Student: The target is thymidylate kinase from Actinomycetes: MARLDWAGGYDTIVFEGCDGAGKTTLAGATAQHTNADLIHSALTPPSTDLVTTYNCLLDRTGRLVFDRCFLSELVYGPLYRGHTRLTYQHMDTLVRRVVARNGVFVHVTAPAAEIRRRLAARGEHQLPDLEEIALICDRYDELFRAVRTMAEVLLITTDHPDVDA

The starting minibinder is: GLPEDVDFSDPEEARRAAAAFRRAVEEARRRSAGYYRRGSPLHRLNVIDHALESPSFSAERKAELYREGVEILERLAQ

In silico complex, binder last:
Amino acid sequence: MARLDWAGGYDTIVFEGCDGAGKTTLAGATAQHTNADLIHSALTPPSTDLVTTYNCLLDRTGRLVFDRCFLSELVYGPLYRGHTRLTYQHMDTLVRRVVARNGVFVHVTAPAAEIRRRLAARGEHQLPDLEEIALICDRYDELFRAVRTMAEVLLITTDHPDVDA
Amino acid sequence: GLPEDVDFSDPEEARRAAAAFRRAVEEARRRSAGYYRRGSPLHRLNVIDHALESPSFSAERKAELYREGVEILERLAQ
């Protein structure tokens, strides 16, 4: 179990990173540790107004832990739709909302080979190759460099078996 | 068309080829808008498009991906 002593200082904690990096396990443990509402992002219909969706979630009272958030759209949208439903201005606004809720972002990553191994163990039908995984990780690195100019970002590398997702 | 003998170790050739490739993928997307599931030609083209701009890929690997992408674009045009 990853050490979670740091989590009690925040009212909003956002876990983001490549699919297979370990976000869901960490988010679940963190929400349990802090008695927070755990919010899972699921696939949304193409017409979903993501700005309204995340603003509504961020209006909730109490502690929140996000297993994925709006950053995922900026990483995966280009691959699956050729565009994003959010602009960088939308991202900036939503990041500032998280900060205003005493929030922190957690960038969860692992080596690309380990991520692919974990996805294979889940029984994924169409596994991304190492190049796609590396590209996604690079995109998260780039996004978190931008987020770090506005918000606190913690890095967790999950290359140990006890933090696998 | 797309240039055929690109030297991805030459930064200027690589940049020009990546830009030309991006324009071709944009045109392909305009003809087939929607959700591009993993395994589909357009999803693969999107991955290649972003990889050609990434400093994480070697010139040799970019050249291989570029050739694969050109073949996909040619098949889509048939």

All structures and binding effects here are computed rather than measured.

The first step is Tyr36Ala/Arg37Pro, in a binder loop. Tyr36 rests against target Tyr80 and Arg81 and makes a backbone-to-backbone hydrogen bond with Tyr80, which binder Arg37 only grazes. Would this strengthen the grip?

Tutor: Yes, predicted binding strengthens, and both substitutions stay. Ala36 loses Arg81 but keeps the backbone bond, and binder His43 gains a hydrogen bond to the backbone of target Leu79. The ring seems dispensable, and proline may stiffen the loop, though their effects cannot be separated.

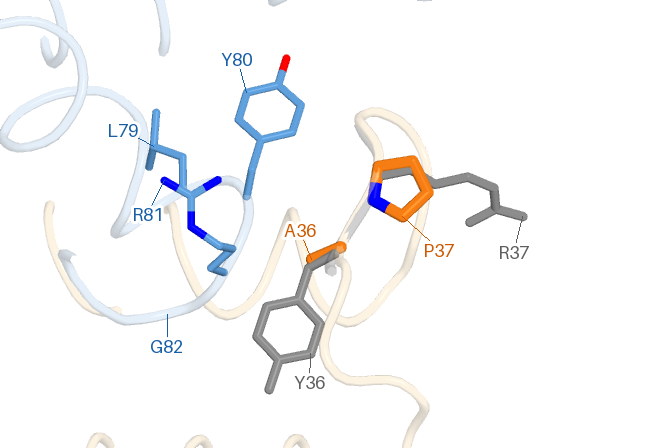
Tyr36Ala/Arg37Pro beside target Leu79, Tyr80 and Arg81, with old side chains gray, new ones orange and target residues blue. Only one of the repeated predictions is pictured each time, with dashes for its possible hydrogen bonds; a bond that most other predictions lack is treated as absent in the text.

Student: His50, in the binder's second helix, leans on target Pro78. Is complex formation favoured or disfavoured by His50Ala?

Tutor: Favoured, by prediction, so it joins the best design so far. Ala50 sits against target Leu135 instead. A small nonpolar side chain probably suits this hydrophobic patch better than a polar ring.

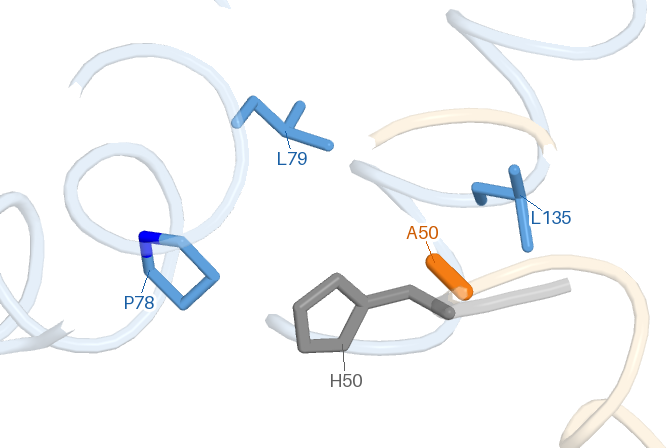
His50Ala with target Pro78, Leu79 and Leu135.

Student: What would you expect from Gly34Ala/Ala50Leu/Ser54Leu/Phe57Tyr? Gly34 skims target Tyr80 and Arg81, Ser54 skims Leu135 and Asp138, Ala50 meets Leu135, and Phe57 covers Glu131 and Leu135.

Tutor: Expect weaker binding, so the design is unchanged. Leu50 reaches target Pro78 and Leu79 as well, and Leu54 settles on Leu135, but Tyr57 loses Leu135. Crowding there is possible; extra hydrophobic contact is no guarantee of improvement.

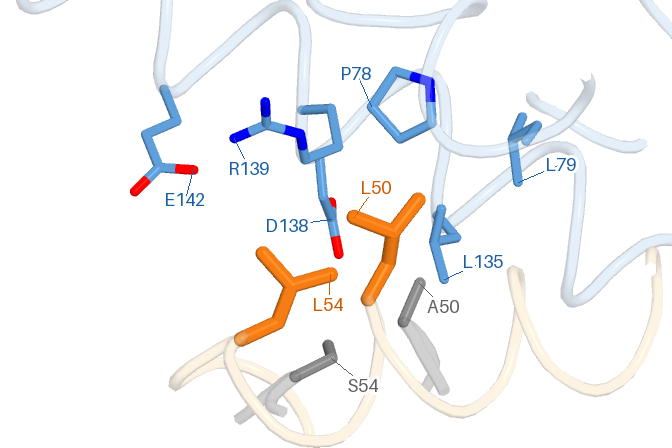
Ala50Leu and Ser54Leu near target Pro78, Leu79, Leu135 and Asp138.

Student: Ala36 has its backbone bond to target Tyr80, and Arg44, in the second helix, forms a salt bridge with target Asp129. Is Ala36Pro/Arg44Leu enhancing, neutral or detrimental for affinity?

Tutor: Severely detrimental in the prediction, which yields no reliable bound arrangement. Neither is kept. Proline has no backbone NH to donate and leucine no charge to pair, so either could be responsible.

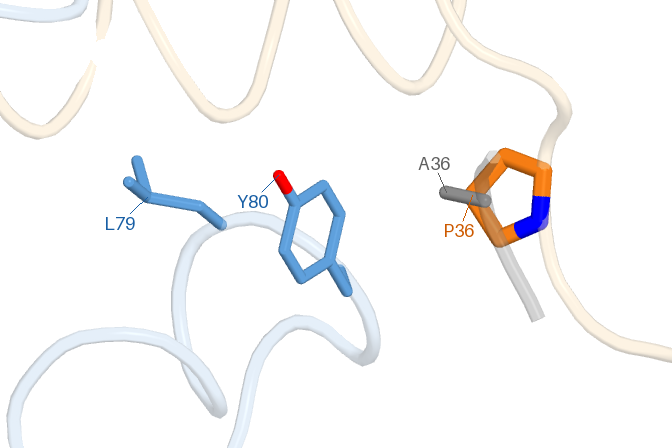
Ala36Pro beside target Leu79 and Tyr80.

Student: Arg29, in the first helix, touches target Gly82, and Ala51, in the second, touches target Leu135. Ala33 and Ser40 are loop residues without lasting target contacts. Is the binder worse after Arg29His/Ala33Gly/Ser40Thr/Ala51Ile?

Tutor: No, it is predicted to bind better, and all four carry forward. His29 lies against target Arg81 as well as Gly82, and Ile51 stays on Leu135, although binder Ala36 and Arg38 lose some packing. Removing a positive charge near Arg81 may help, as may more nonpolar surface against Leu135, but neither is isolated.

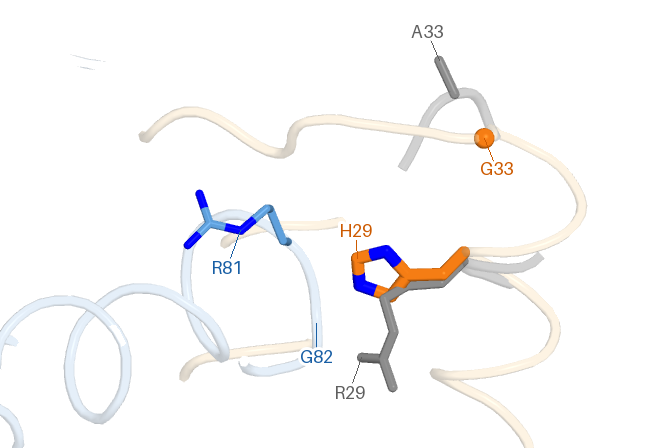
Arg29His and Ala33Gly near target Arg81 and Gly82.

Student: Binder Arg38, in the loop, hydrogen-bonds to target Tyr80, rests on Pro128 and pairs with Glu132. Tyr35 touches target Tyr80, Phe57 covers Glu131 and Leu135, and Leu65, in the third helix, brushes Glu131. Would Tyr35Phe/Arg38Met/Phe57Leu/Leu65His make a stronger or weaker candidate?

Tutor: Much weaker, the prediction suggests, so it is dropped. Met38 lies along target Gln126, Leu127 and Pro128 without arginine's polar bonds, and binder Leu57 and Ile51 lose Leu135. Those losses plausibly outweigh a new hydrogen bond from His65 to target Glu131.

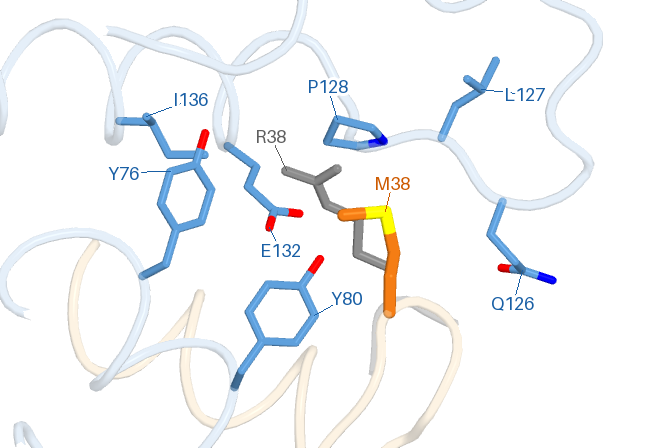
Arg38Met among target Tyr80, Gln126, Leu127, Pro128 and Glu132.

Student: Would Ala36Val/Arg38Asp/Ser56Lys/Leu65Arg tighten the grip? Ser56, in a loop, hydrogen-bonds to target Asp138. Ala36 bonds to target Tyr80, Arg38 to Tyr80 and Glu132, and Leu65 grazes Glu131.

Tutor: No, the predicted grip weakens greatly, and none stays. Arg65 gains a salt bridge to target Glu131, but Val36 loses the backbone bond and Lys56 merely touches Asp138. Asp38 puts a negative charge near target Glu132, which probably repels it. Binder His29 and Tyr35 also lose their contacts.

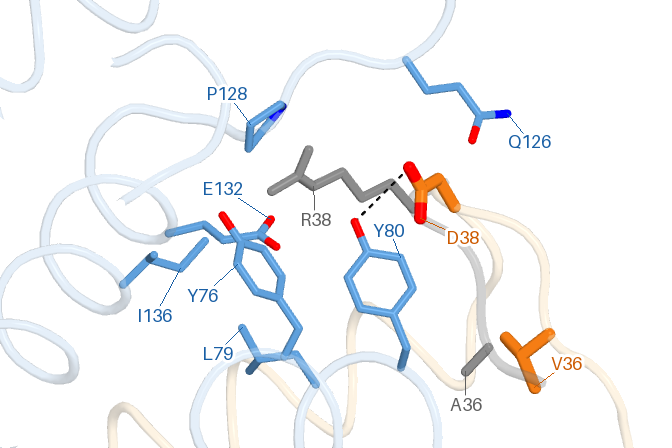
Arg38Asp and Ala36Val near target Leu79, Tyr80, Gln126 and Glu132.

Student: Leu65 makes only glancing contact with target Glu131. Is complex formation favoured or disfavoured by Leu65Met alone?

Tutor: Neither; predicted formation is essentially unaffected, and leucine remains. Methionine is just as marginal, so this exchange of nonpolar side chains probably lies too far out to matter.

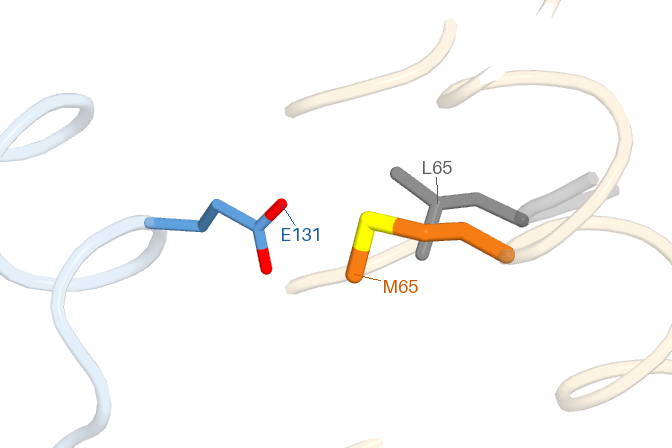
Leu65Met beside target Glu131.

Student: Arg22, in the first helix, has no persistent target contact, while Ala36 holds the backbone of target Tyr80. What should I expect from Arg22Glu/Ala36Pro?

Tutor: Expect far weaker binding; the pair is discarded. Pro36 touches target Tyr80 without the hydrogen bond, and binder Tyr35 picks up target Pro46 and Arg81, hinting at a shifted loop. Proline is the likelier cause, though the charge reversal could contribute.

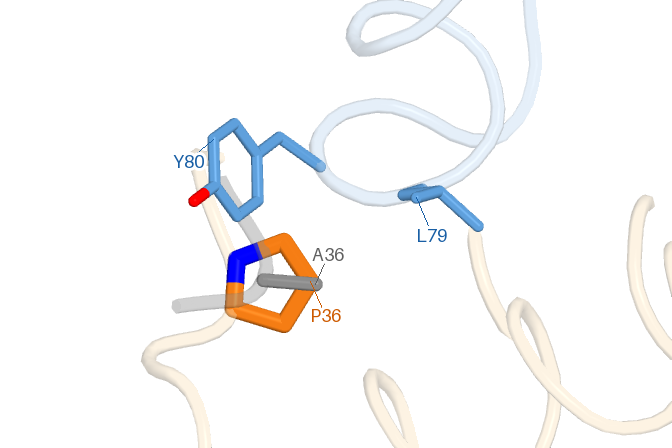
Ala36Pro with target Leu79 and Tyr80.

Student: How would you classify Asn46Asp/Ile51Leu/Ser56Leu/Arg61Phe? Asn46, in the second helix, hydrogen-bonds to the backbone of target Pro78 and Leu79. Ile51 touches target Leu135, Ser56 bonds to Asp138, and Arg61, in the third helix, pairs with Glu131.

Tutor: Strongly detrimental to predicted affinity, and not adopted. No trustworthy complex emerges, so I can only reason from chemistry. Aspartate cannot donate to backbone carbonyls as asparagine does, and leucine and phenylalanine offer no polar partner to the target's acids.

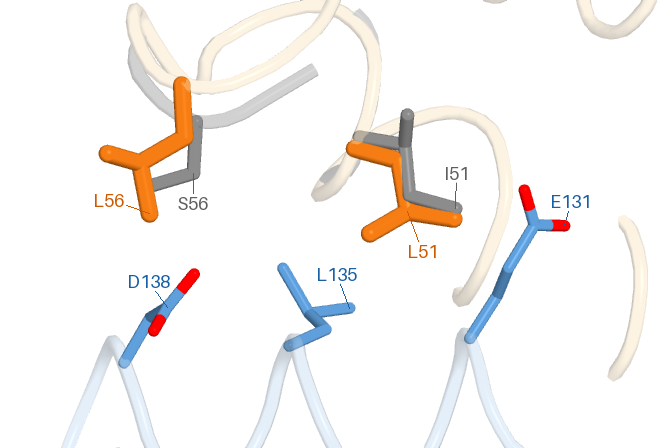
Ser56Leu and Ile51Leu near target Glu131, Leu135 and Asp138, with the variant laid onto the earlier design's pose.

Student: Arg38 and Arg44 form salt bridges with target Glu132 and Asp129 respectively. Gly39 skims target Gln126, and Val47, in the second helix, touches Glu132. Does Arg38Lys/Gly39Ser/Arg44Gln/Val47Ile give a worse binder?

Tutor: Yes, it is modelled to bind far worse, and the best design so far stands. Ile47 adds target Leu79 and Leu135, but both salt bridges vanish: Lys38 only touches Tyr80, and Gln44 finds no lasting partner. Charge alone may be insufficient at binder position 38, where arginine's broad tip can bond in several directions.

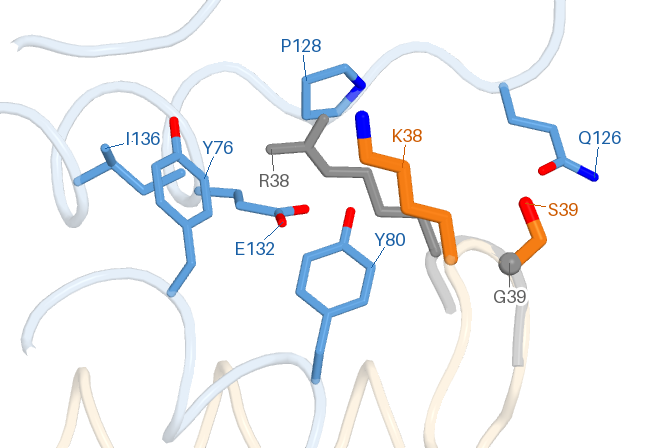
Arg38Lys and Gly39Ser near target Tyr80, Gln126, Pro128 and Glu132.

Student: Ala36 bonds to the backbone of target Tyr80, and Ala50 meets target Leu135. Is Ala36Ser/Ala50His a stronger or weaker candidate?

Tutor: Weaker, by prediction, so both alanines stay. Ser36 keeps the bond and His50 touches target Leu135, while binder His29 loses Arg81. These contacts explain little, but the result agrees with the earlier preference for alanine over histidine at position 50.

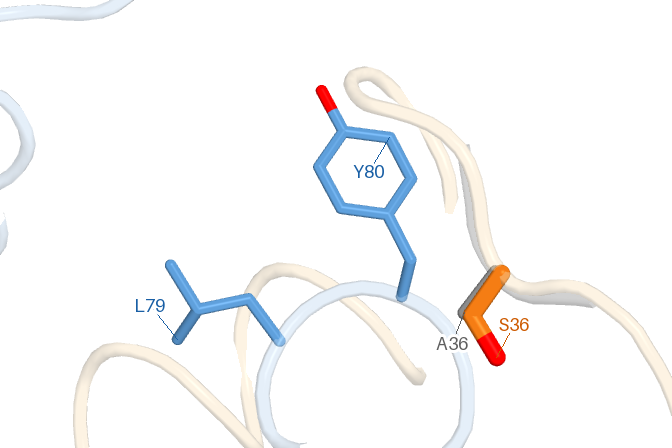
Ala36Ser beside target Leu79 and Tyr80.

Student: Would Arg38Phe/Leu65Gln strengthen the hold? Arg38 links target Tyr80, Pro128 and Glu132, and Leu65 just brushes Glu131.

Tutor: No, predicted binding falls sharply, and neither is kept. Gln65 stays peripheral. Phe38 spreads over target Tyr80, Gln126, Leu127 and Pro128 but makes neither the hydrogen bond nor the salt bridge. Packing apparently cannot replace them.

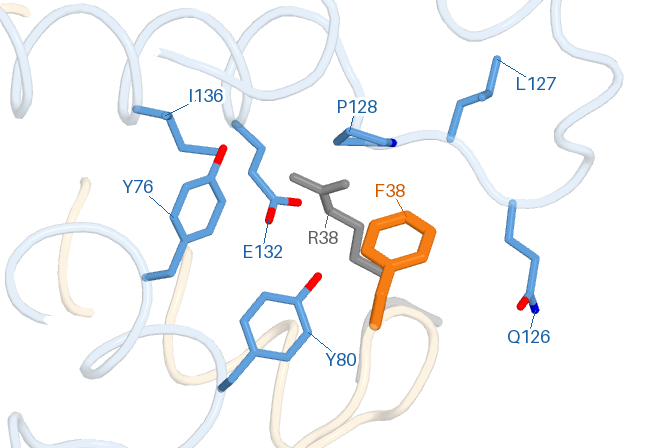
Arg38Phe among target Tyr80, Gln126, Leu127, Pro128 and Glu132.

Student: Ala50 sits against target Leu135. Does Ala50Val favour or disfavour the complex?

Tutor: Neither; the prediction is about the same, and alanine remains. Val50 also reaches target Leu79, so there seems to be room for a slightly larger nonpolar group, without clear benefit.

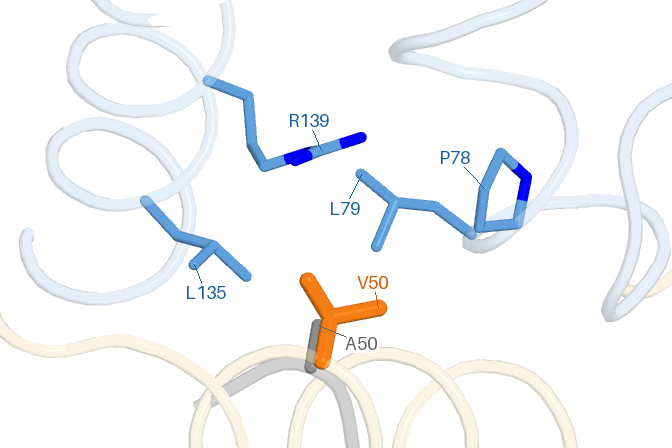
Ala50Val with target Pro78, Leu79 and Leu135.

Student: What do you expect from Arg38Thr/Val47Arg/Ser54Asp/Ser56Thr? Arg38 and Val47 both meet target Glu132, Ser56 bonds to target Asp138, and Ser54 has no stable contact.

Tutor: Expect much weaker binding, with no dependable bound structure, so this is set aside. Threonine is probably too short to replace Arg38, Arg47 may crowd the interface, and Asp54 may repel target Asp138. The causes cannot be untangled.

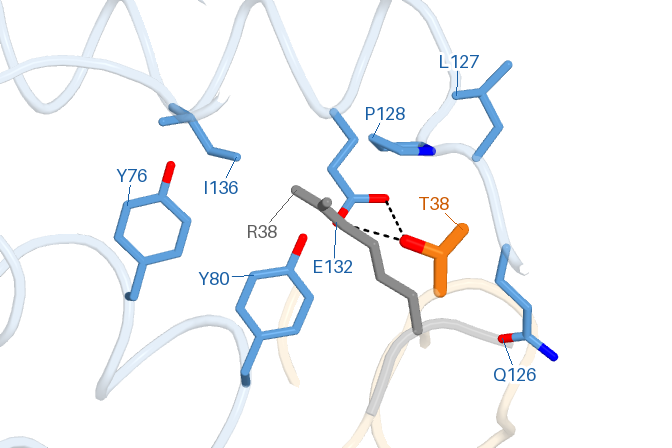
Arg38Thr near target Tyr80, Pro128 and Glu132.

Student: Which design is best overall?

Tutor: The one from the fifth step, carrying Arg29His/Ala33Gly/Tyr36Ala/Arg37Pro/Ser40Thr/His50Ala/Ala51Ile. It is predicted to bind far better than the start, with a confidently modelled interface: GLPEDVDFSDPEEARRAAAAFRRAVEEAHRRSGGYAPRGTPLHRLNVIDAILESPSFSAERKAELYREGVEILERLAQ

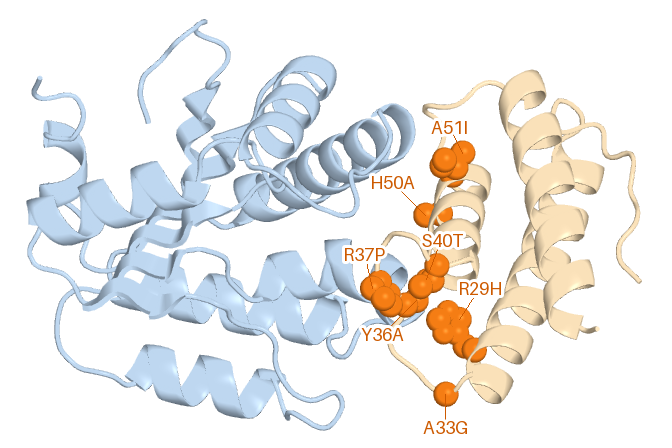
The whole final complex, with the target pale blue, the binder pale orange and side chains that differ from the start as orange spheres.

Student: What does this target want from a binder?

Tutor: The predictions favour positive and polar partners for its acids: binder Arg38 and His43 for target Glu132, Arg44 for Asp129, Arg61 for Glu131, and Ser56 for Asp138. Arg38 has the most support, since every variant replacing it fares far worse, though always with other substitutions present.

Along target Pro78 to Gly82, they favour hydrogen bonds to the backbone from binder Ala36, His43 and Asn46, with Tyr35 and His29 packed alongside. Against target Leu135, they favour nonpolar side chains: alanine or valine at binder position 50, supported by Ile51 and Phe57.

They argue against proline at binder position 36, histidine at 50, and giving up salt bridges or hydrogen bonds for hydrophobic bulk.